Q: How does a small protein grip a site that mixes exposed backbone, aromatic and aliphatic side chains, and scattered charges? It has to cover greasy surface while giving any polar group it buries a partner. The target here is a DUF7668 domain-containing protein from Capnocytophaga, and the binder is a 69-residue minibinder.

Target: MDLHINDFKPLIEELVSNISSNNYNAILEKDQYGRTNIEDIKRIVSEYNHTITVLPNNAFKEASVYYIEKVKRLDIYIPLWTIEEGRSDLVLFLSGYIINCVPKIEINDLLVY

Starting binder: MAKEYPEVIVSYEEFEELMKEIREEGLKAKIEPAIYEGEDYVRVRYYDKNGNPLGVAYHPARPVRVLEQ

Structure prediction before any mutation:
Amino acid sequence: MDLHINDFKPLIEELVSNISSNNYNAILEKDQYGRTNIEDIKRIVSEYNHTITVLPNNAFKEASVYYIEKVKRLDIYIPLWTIEEGRSDLVLFLSGYIINCVPKIEINDLLVY
Amino acid sequence: MAKEYPEVIVSYEEFEELMKEIREEGLKAKIEPAIYEGEDYVRVRYYDKNGNPLGVAYHPARPVRVLEQ
Repeated sequence: MDLHINDFKPLIEELVSNISSNNYNAILEKDQYGRTNIEDIKRIVSEYNHTITVLPNNAFKEASVYYIEKVKRLDIYIPLWTIEEGRSDLVLFLSGYIINCVPKIEINDLLVY
Repeated sequence: MAKEYPEVIVSYEEFEELMKEIREEGLKAKIEPAIYEGEDYVRVRYYDKNGNPLGVAYHPARPVRVLEQ
């Protein structure tokens, strides 16, 4: 298996940018909610009550990445940043996979550590 | 180590359902790599909203290299 986080990095940066700018419809149009939905993600972000930013340049060094052989996917856990905190207690849990040579991501969960 | 909560190994499908339940119930979770009996796992520790431990679940998963720069 040759999945690498680097295949998904631009998609992850775009997803976080959309979350940070409250562009939840863009996430829906890209079919990236996975098992989650607009209402749940908006609620979690709102309840956290801090201002999520785009990922900083070194954010992926803080990520934990696991290969799940049974489904041929990467499970990606990447912390989010906020203006108020820097690195926050929010962790974005994603799946990354390739379909017809096209990388895709979807949200599995948005967690509080 | 005398905490009374479940510690279980779960299938990937059970792991995903657990994570969904954690989110839907508003619980807190900590996810970290673990080694158990020489094998690679992901470990989820989950807690109630007050920080009391509720359980620990393990799922077989192989850590992969984080991207360079």

A: The binder starts by resting its first helix against the target's R35, D75 and F93, while its tail pairs backbone to backbone with the target's V65 and Y67. All structures and binding outcomes here are computed estimates, not measurements. Each variant is compared with the reference, the best design so far.

Q: Binder I31 lies in a strand, against the target's Y77. What does the replacement I31K do?

A: It ranks worse, and no reliable pose emerges. Lysine probably brings a charge to an aromatic surface better suited to isoleucine.

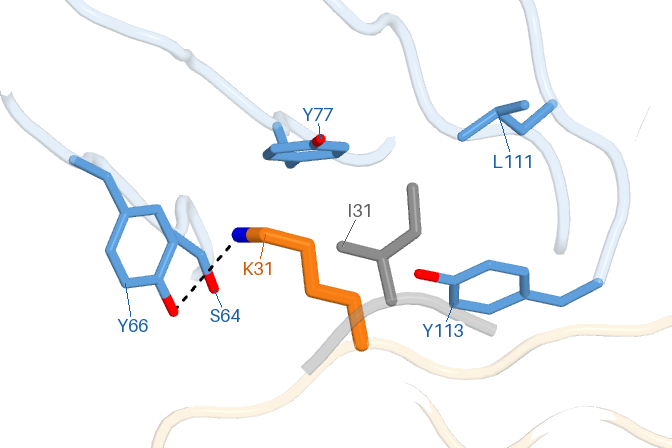
I31K near target Y66, Y77 and L111, with the old side chain gray, the new one orange and target residues blue. Dashes in these pictures mark polar contacts in a single prediction; only those that persist from model to model count as bonds in the text.

Q: E68, in the binder's tail, has no lasting contact with the target. What about E68W?

A: Predicted affinity rises sharply, and this becomes the reference. Tryptophan rests against the target's I5, K9 and F60 and hydrogen-bonds to the F60 backbone. The backbones of binder L67 and Q69 also gain bonds to target N6, although binder E16 and M19 each lose a contact. The indole likely anchors the tail by offering both a broad nonpolar face and an NH donor.

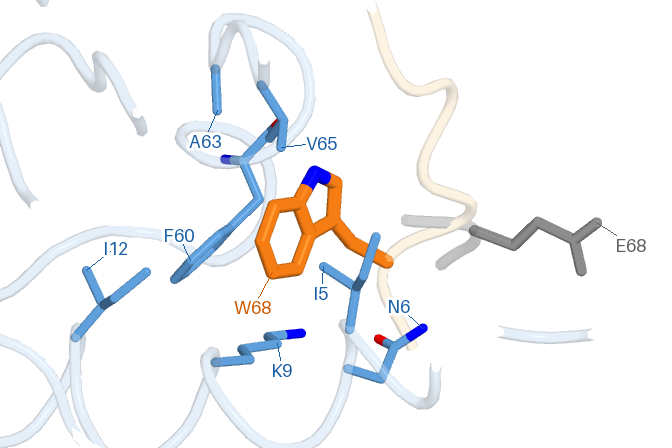
E68W with target I5, N6, K9 and F60.

Q: Binder A61, in a loop, only grazes the target's Y66, Y67 and I68. How does A61L fare?

A: Far worse in the ranking, with no dependable pose. There may be too little room for leucine beside the paired backbones.

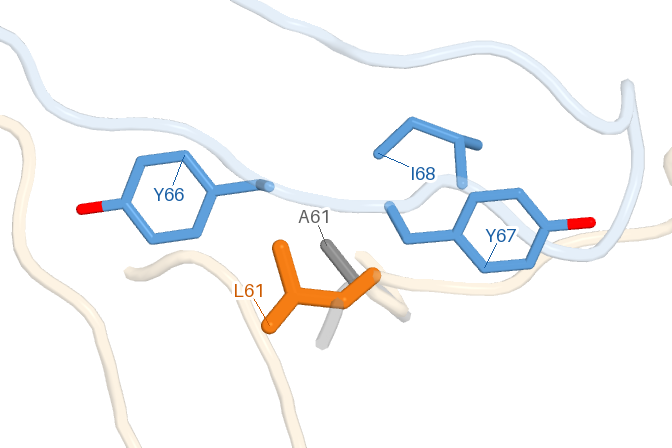
A61L laid onto the earlier pose, with target Y66, Y67 and I68.

Q: V42, in a binder strand, touches the target's Y66. What happens with V42Y?

A: Predicted affinity falls steeply, and the binder cannot be placed with confidence. A large ring probably crowds the target's tyrosine.

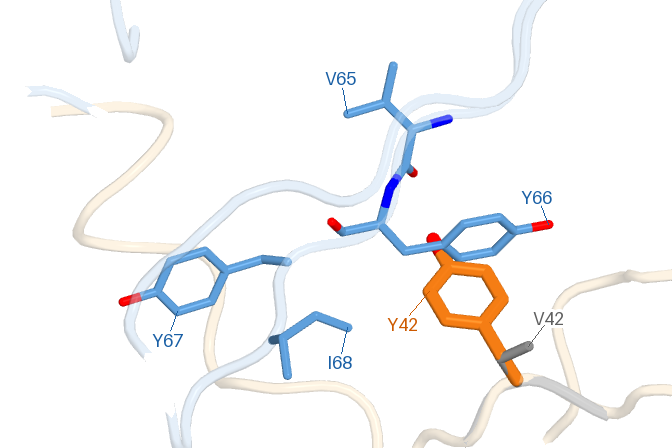
V42Y laid onto the earlier pose, near target Y66.

Q: Binder V64 pairs its backbone with target V65 and nestles against V65, Y66 and Y67. And V64H?

A: That ranks far worse, leaving the pose uncertain. Valine favors an extended backbone and fits nonpolar surroundings, so the larger, polar histidine may upset both pairing and packing.

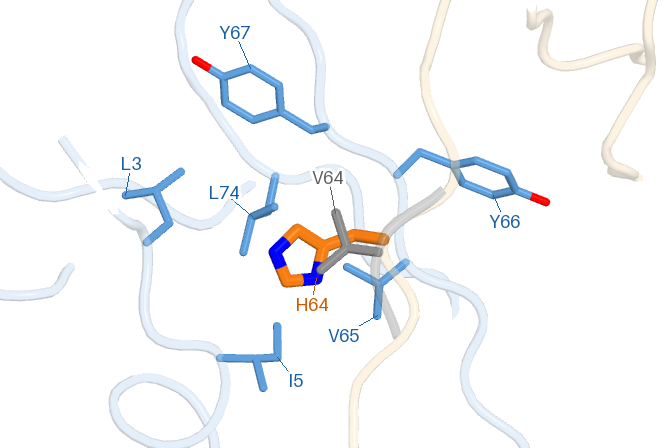
V64H with target I5, V65, Y66 and Y67.

Q: Binder W68 touches the target's I5, K9 and F60 and bonds to the F60 backbone. What does W68I give?

A: A large fall in predicted affinity. Isoleucine keeps only the packing against F60, and the tail's backbone bonds to target N6 disappear. Being hydrophobic seems insufficient without the indole's reach or donor.

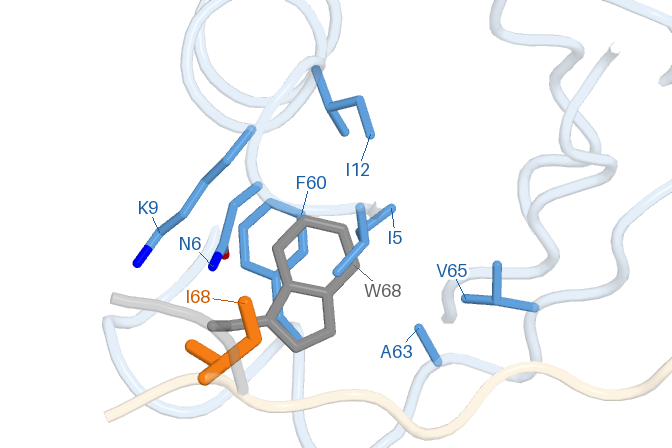
W68I with target I5, N6, K9 and F60.

Q: Back at binder V42, which touches target Y66, what about V42A?

A: It ranks better and is carried forward alongside W68. Alanine still touches Y66. Binder A61 now packs there too, binder A29 pairs its backbone with target V112, and W68 reaches target A63. A smaller side chain apparently lets the surfaces settle closer, which also fits the tyrosine result.

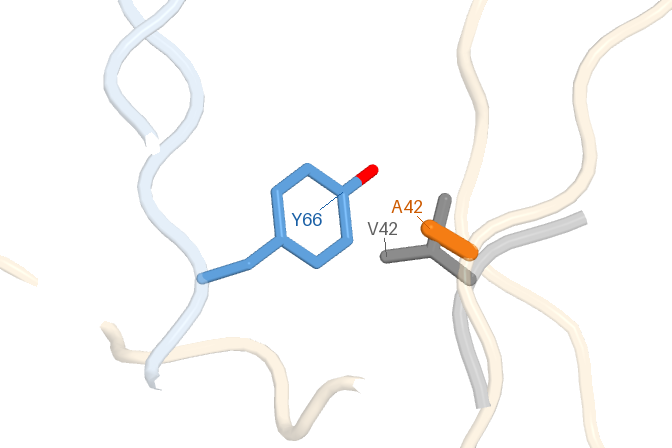
V42A beside target Y66.

Q: V66, in the binder's tail, sits against the target's I5 and V65. How does V66R compare?

A: Predicted affinity falls. Arginine only brushes target L3 and I5. Binder W68 gains contacts with target I12 and V65, but binder V64 loses target I5 and L67 loses its bond to target N6. A long, charged chain likely covers this nonpolar patch poorly.

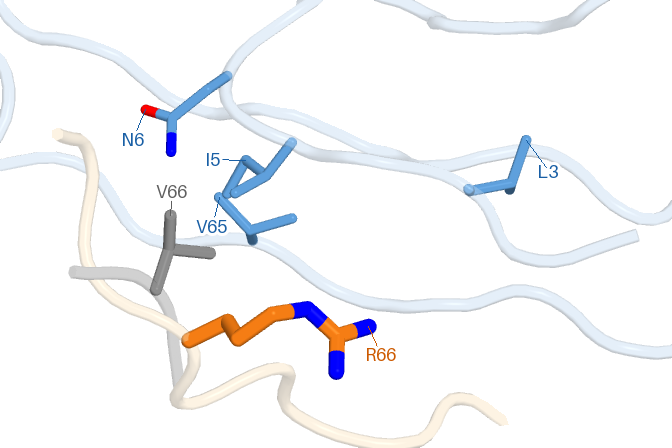
V66R with target L3, I5, N6 and V65.

Q: Binder A61 now leans on target Y66. What follows from A61G?

A: The variant ranks far worse. Glycine hardly meets the target, and the losses spread: binder A29 lets go of target V112, I31 of target Y66, and R62 of its packing on target Y67. Since leucine also ranks far worse, alanine seems to fill a small space, perhaps steadying the loop too.

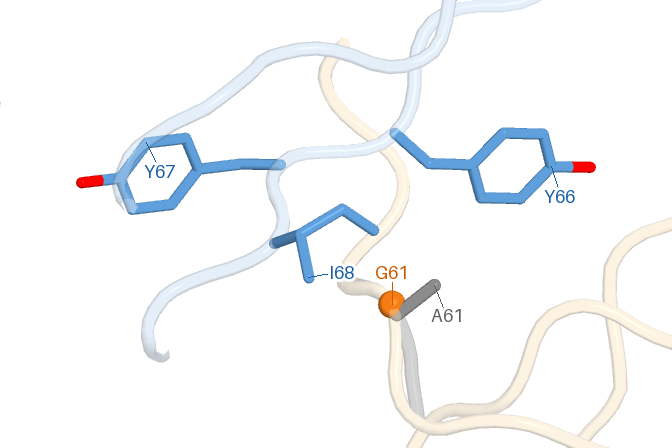
A61G with target Y66, Y67 and I68.

Q: Binder Q69 touches target N6 and bonds through its backbone to target N6 and K9. What about Q69N?

A: The ranking is about the same, so Q69 stays. Asparagine keeps those contacts, though binder W68 loses target A63. Backbone bonds plausibly tolerate a shorter side chain.

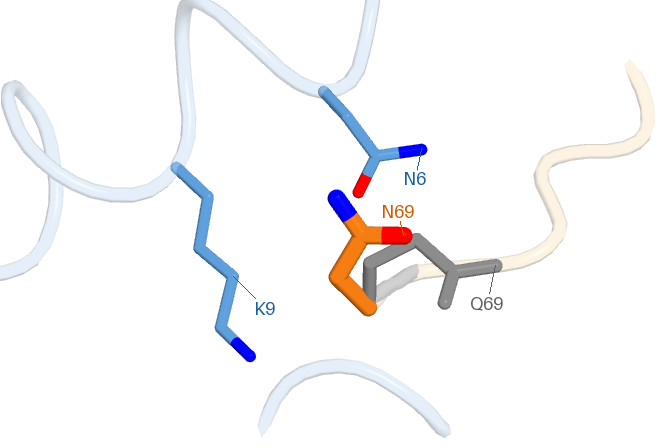
Q69N with target N6 and K9.

Q: L27, in a binder loop, just skims the target's V112. And L27F?

A: Predicted affinity is essentially unchanged, and leucine remains. Phenylalanine finds no stable contact, so its extra surface presumably goes unused.

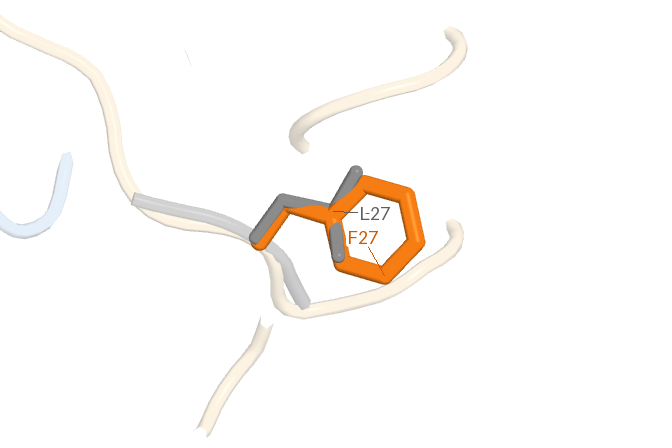
L27F, with no target residue close enough to draw.

Q: F15, on the binder's first helix, meets the target's F93. What does F15L do?

A: It ranks worse. Leucine makes no persistent contact. Binder M19 picks up F93 and I31 picks up target Y113, but binder Y12, E17 and V64 lose their contacts with target V71, R35 and I5, respectively. The ring probably supplies reach that helps seat the helix.

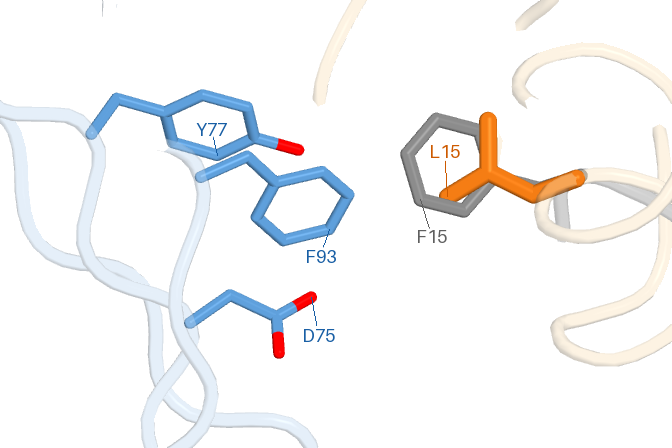
F15L with target D75, Y77 and F93.

Q: Binder K28, in a strand, is only faintly in touch with target V112. How does K28W fare?

A: Predicted affinity falls, even though both the tryptophan and binder I31 gain packing against target Y113. The contacts do not explain the loss.

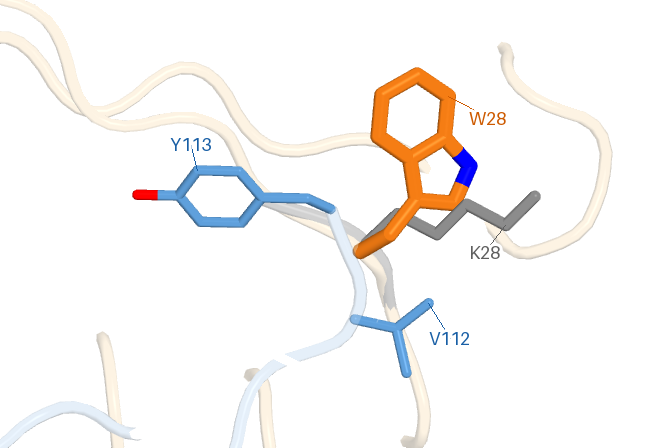
K28W with target V112 and Y113.

Q: R62, in a binder loop, lies along target Y67 and pairs with its backbone. What about R62W?

A: It ranks far worse, with no trustworthy pose. A rigid indole may not fit where flexible arginine does, disturbing the pairing.

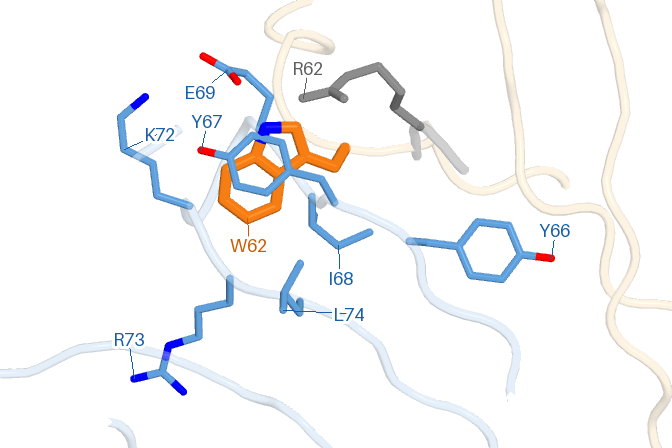
R62W laid onto the earlier pose, near target Y66, Y67, I68 and E69.

Q: E16, on the binder's first helix, packs against target R35 and forms a salt bridge with it. What happens with E16L?

A: Predicted affinity rises, and L16 joins W68 and A42 in the reference. Leucine gives up the salt bridge but still touches R35 and adds target F93. Covering that ring and arginine's hydrocarbon stem likely outweighs an ion pair that competes with water.

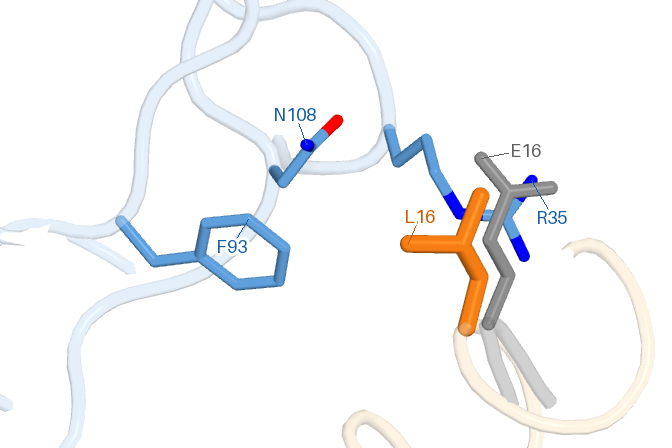
E16L with target R35, F93 and N108.

Q: Binder W68 now contacts target I5, K9, F60 and A63, with its bond to the F60 backbone. What does W68T give?

A: A worse ranking. Threonine merely grazes target N6, F60 and K61, and binder Q69 loses its backbone bonds to target N6 and K9. The hydroxyl is probably on too short a side chain to stand in for the indole NH.

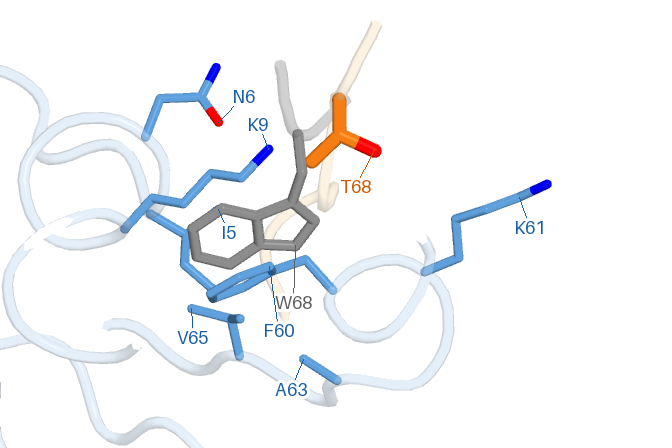
W68T with target N6, K9, F60 and K61.

Q: Binder E17, on the first helix, forms a salt bridge with target R35. And E17R?

A: The two rank about level, so E17 is kept. Arginine scarcely touches R35. Tolerance of a reversed charge suggests that this bridge contributes little.

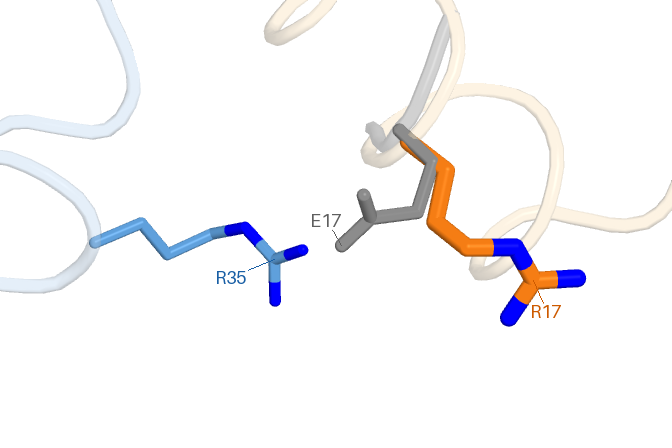
E17R beside target R35.

Q: What about W68V, at the binder tryptophan that spans target I5, K9, F60 and A63?

A: Predicted affinity falls. Valine makes only glancing contact with F60. Binder K28 gains target Y113, but binder V66 loses target I5 and Q69 loses target N6. As with isoleucine and threonine, a small side chain seems unable to hold the tail in place.

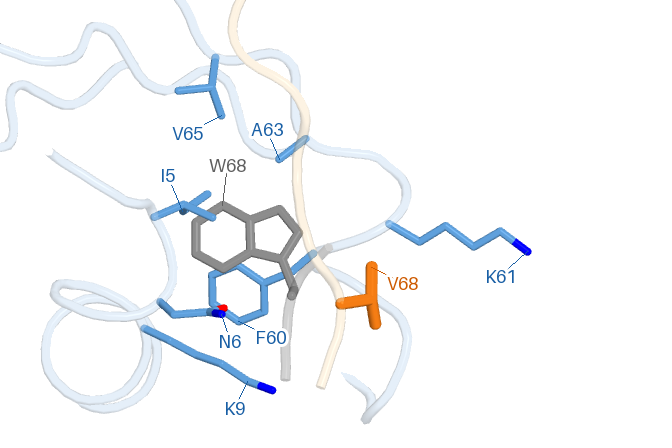
W68V with target I5, N6, K9 and F60.

Q: Which design comes out best overall?

A: The one carrying E16L, V42A and E68W. It ranks far better than the start and has a confidently predicted interface.

Its sequence: MAKEYPEVIVSYEEFLELMKEIREEGLKAKIEPAIYEGEDYARVRYYDKNGNPLGVAYHPARPVRVLWQ

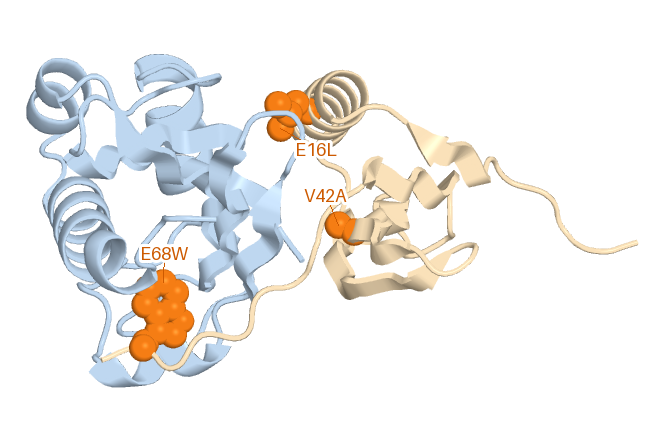
The final complex, with the target pale blue, the binder pale orange and side chains that differ from the start as orange spheres.

Q: What does this target want from a binder?

A: The predictions favor a tail paired with the target's V65 and Y67 backbone and anchored by tryptophan at binder position 68, among target I5, K9 and F60. Along that stretch they favor flexible arginine at binder position 62 and compact, nonpolar valines at 64 and 66. Around target Y66, they favor alanine at binder positions 42 and 61, with isoleucine at 31 also reaching target Y77.

On the binder's helix, phenylalanine at 15 and leucine at 16 are favored for covering target F93. Binder Y12 hydrogen-bonds to target D75, and binder R23 forms salt bridges with target D40 and D109, though neither is varied. Binder positions 17, 27 and 69 tolerate the replacements tried.

The predictions disfavor bulk at binder positions 28, 42, 61 and 62, glycine at 61, polar or charged side chains at 31, 64 and 66, and smaller substitutes for F15 or W68.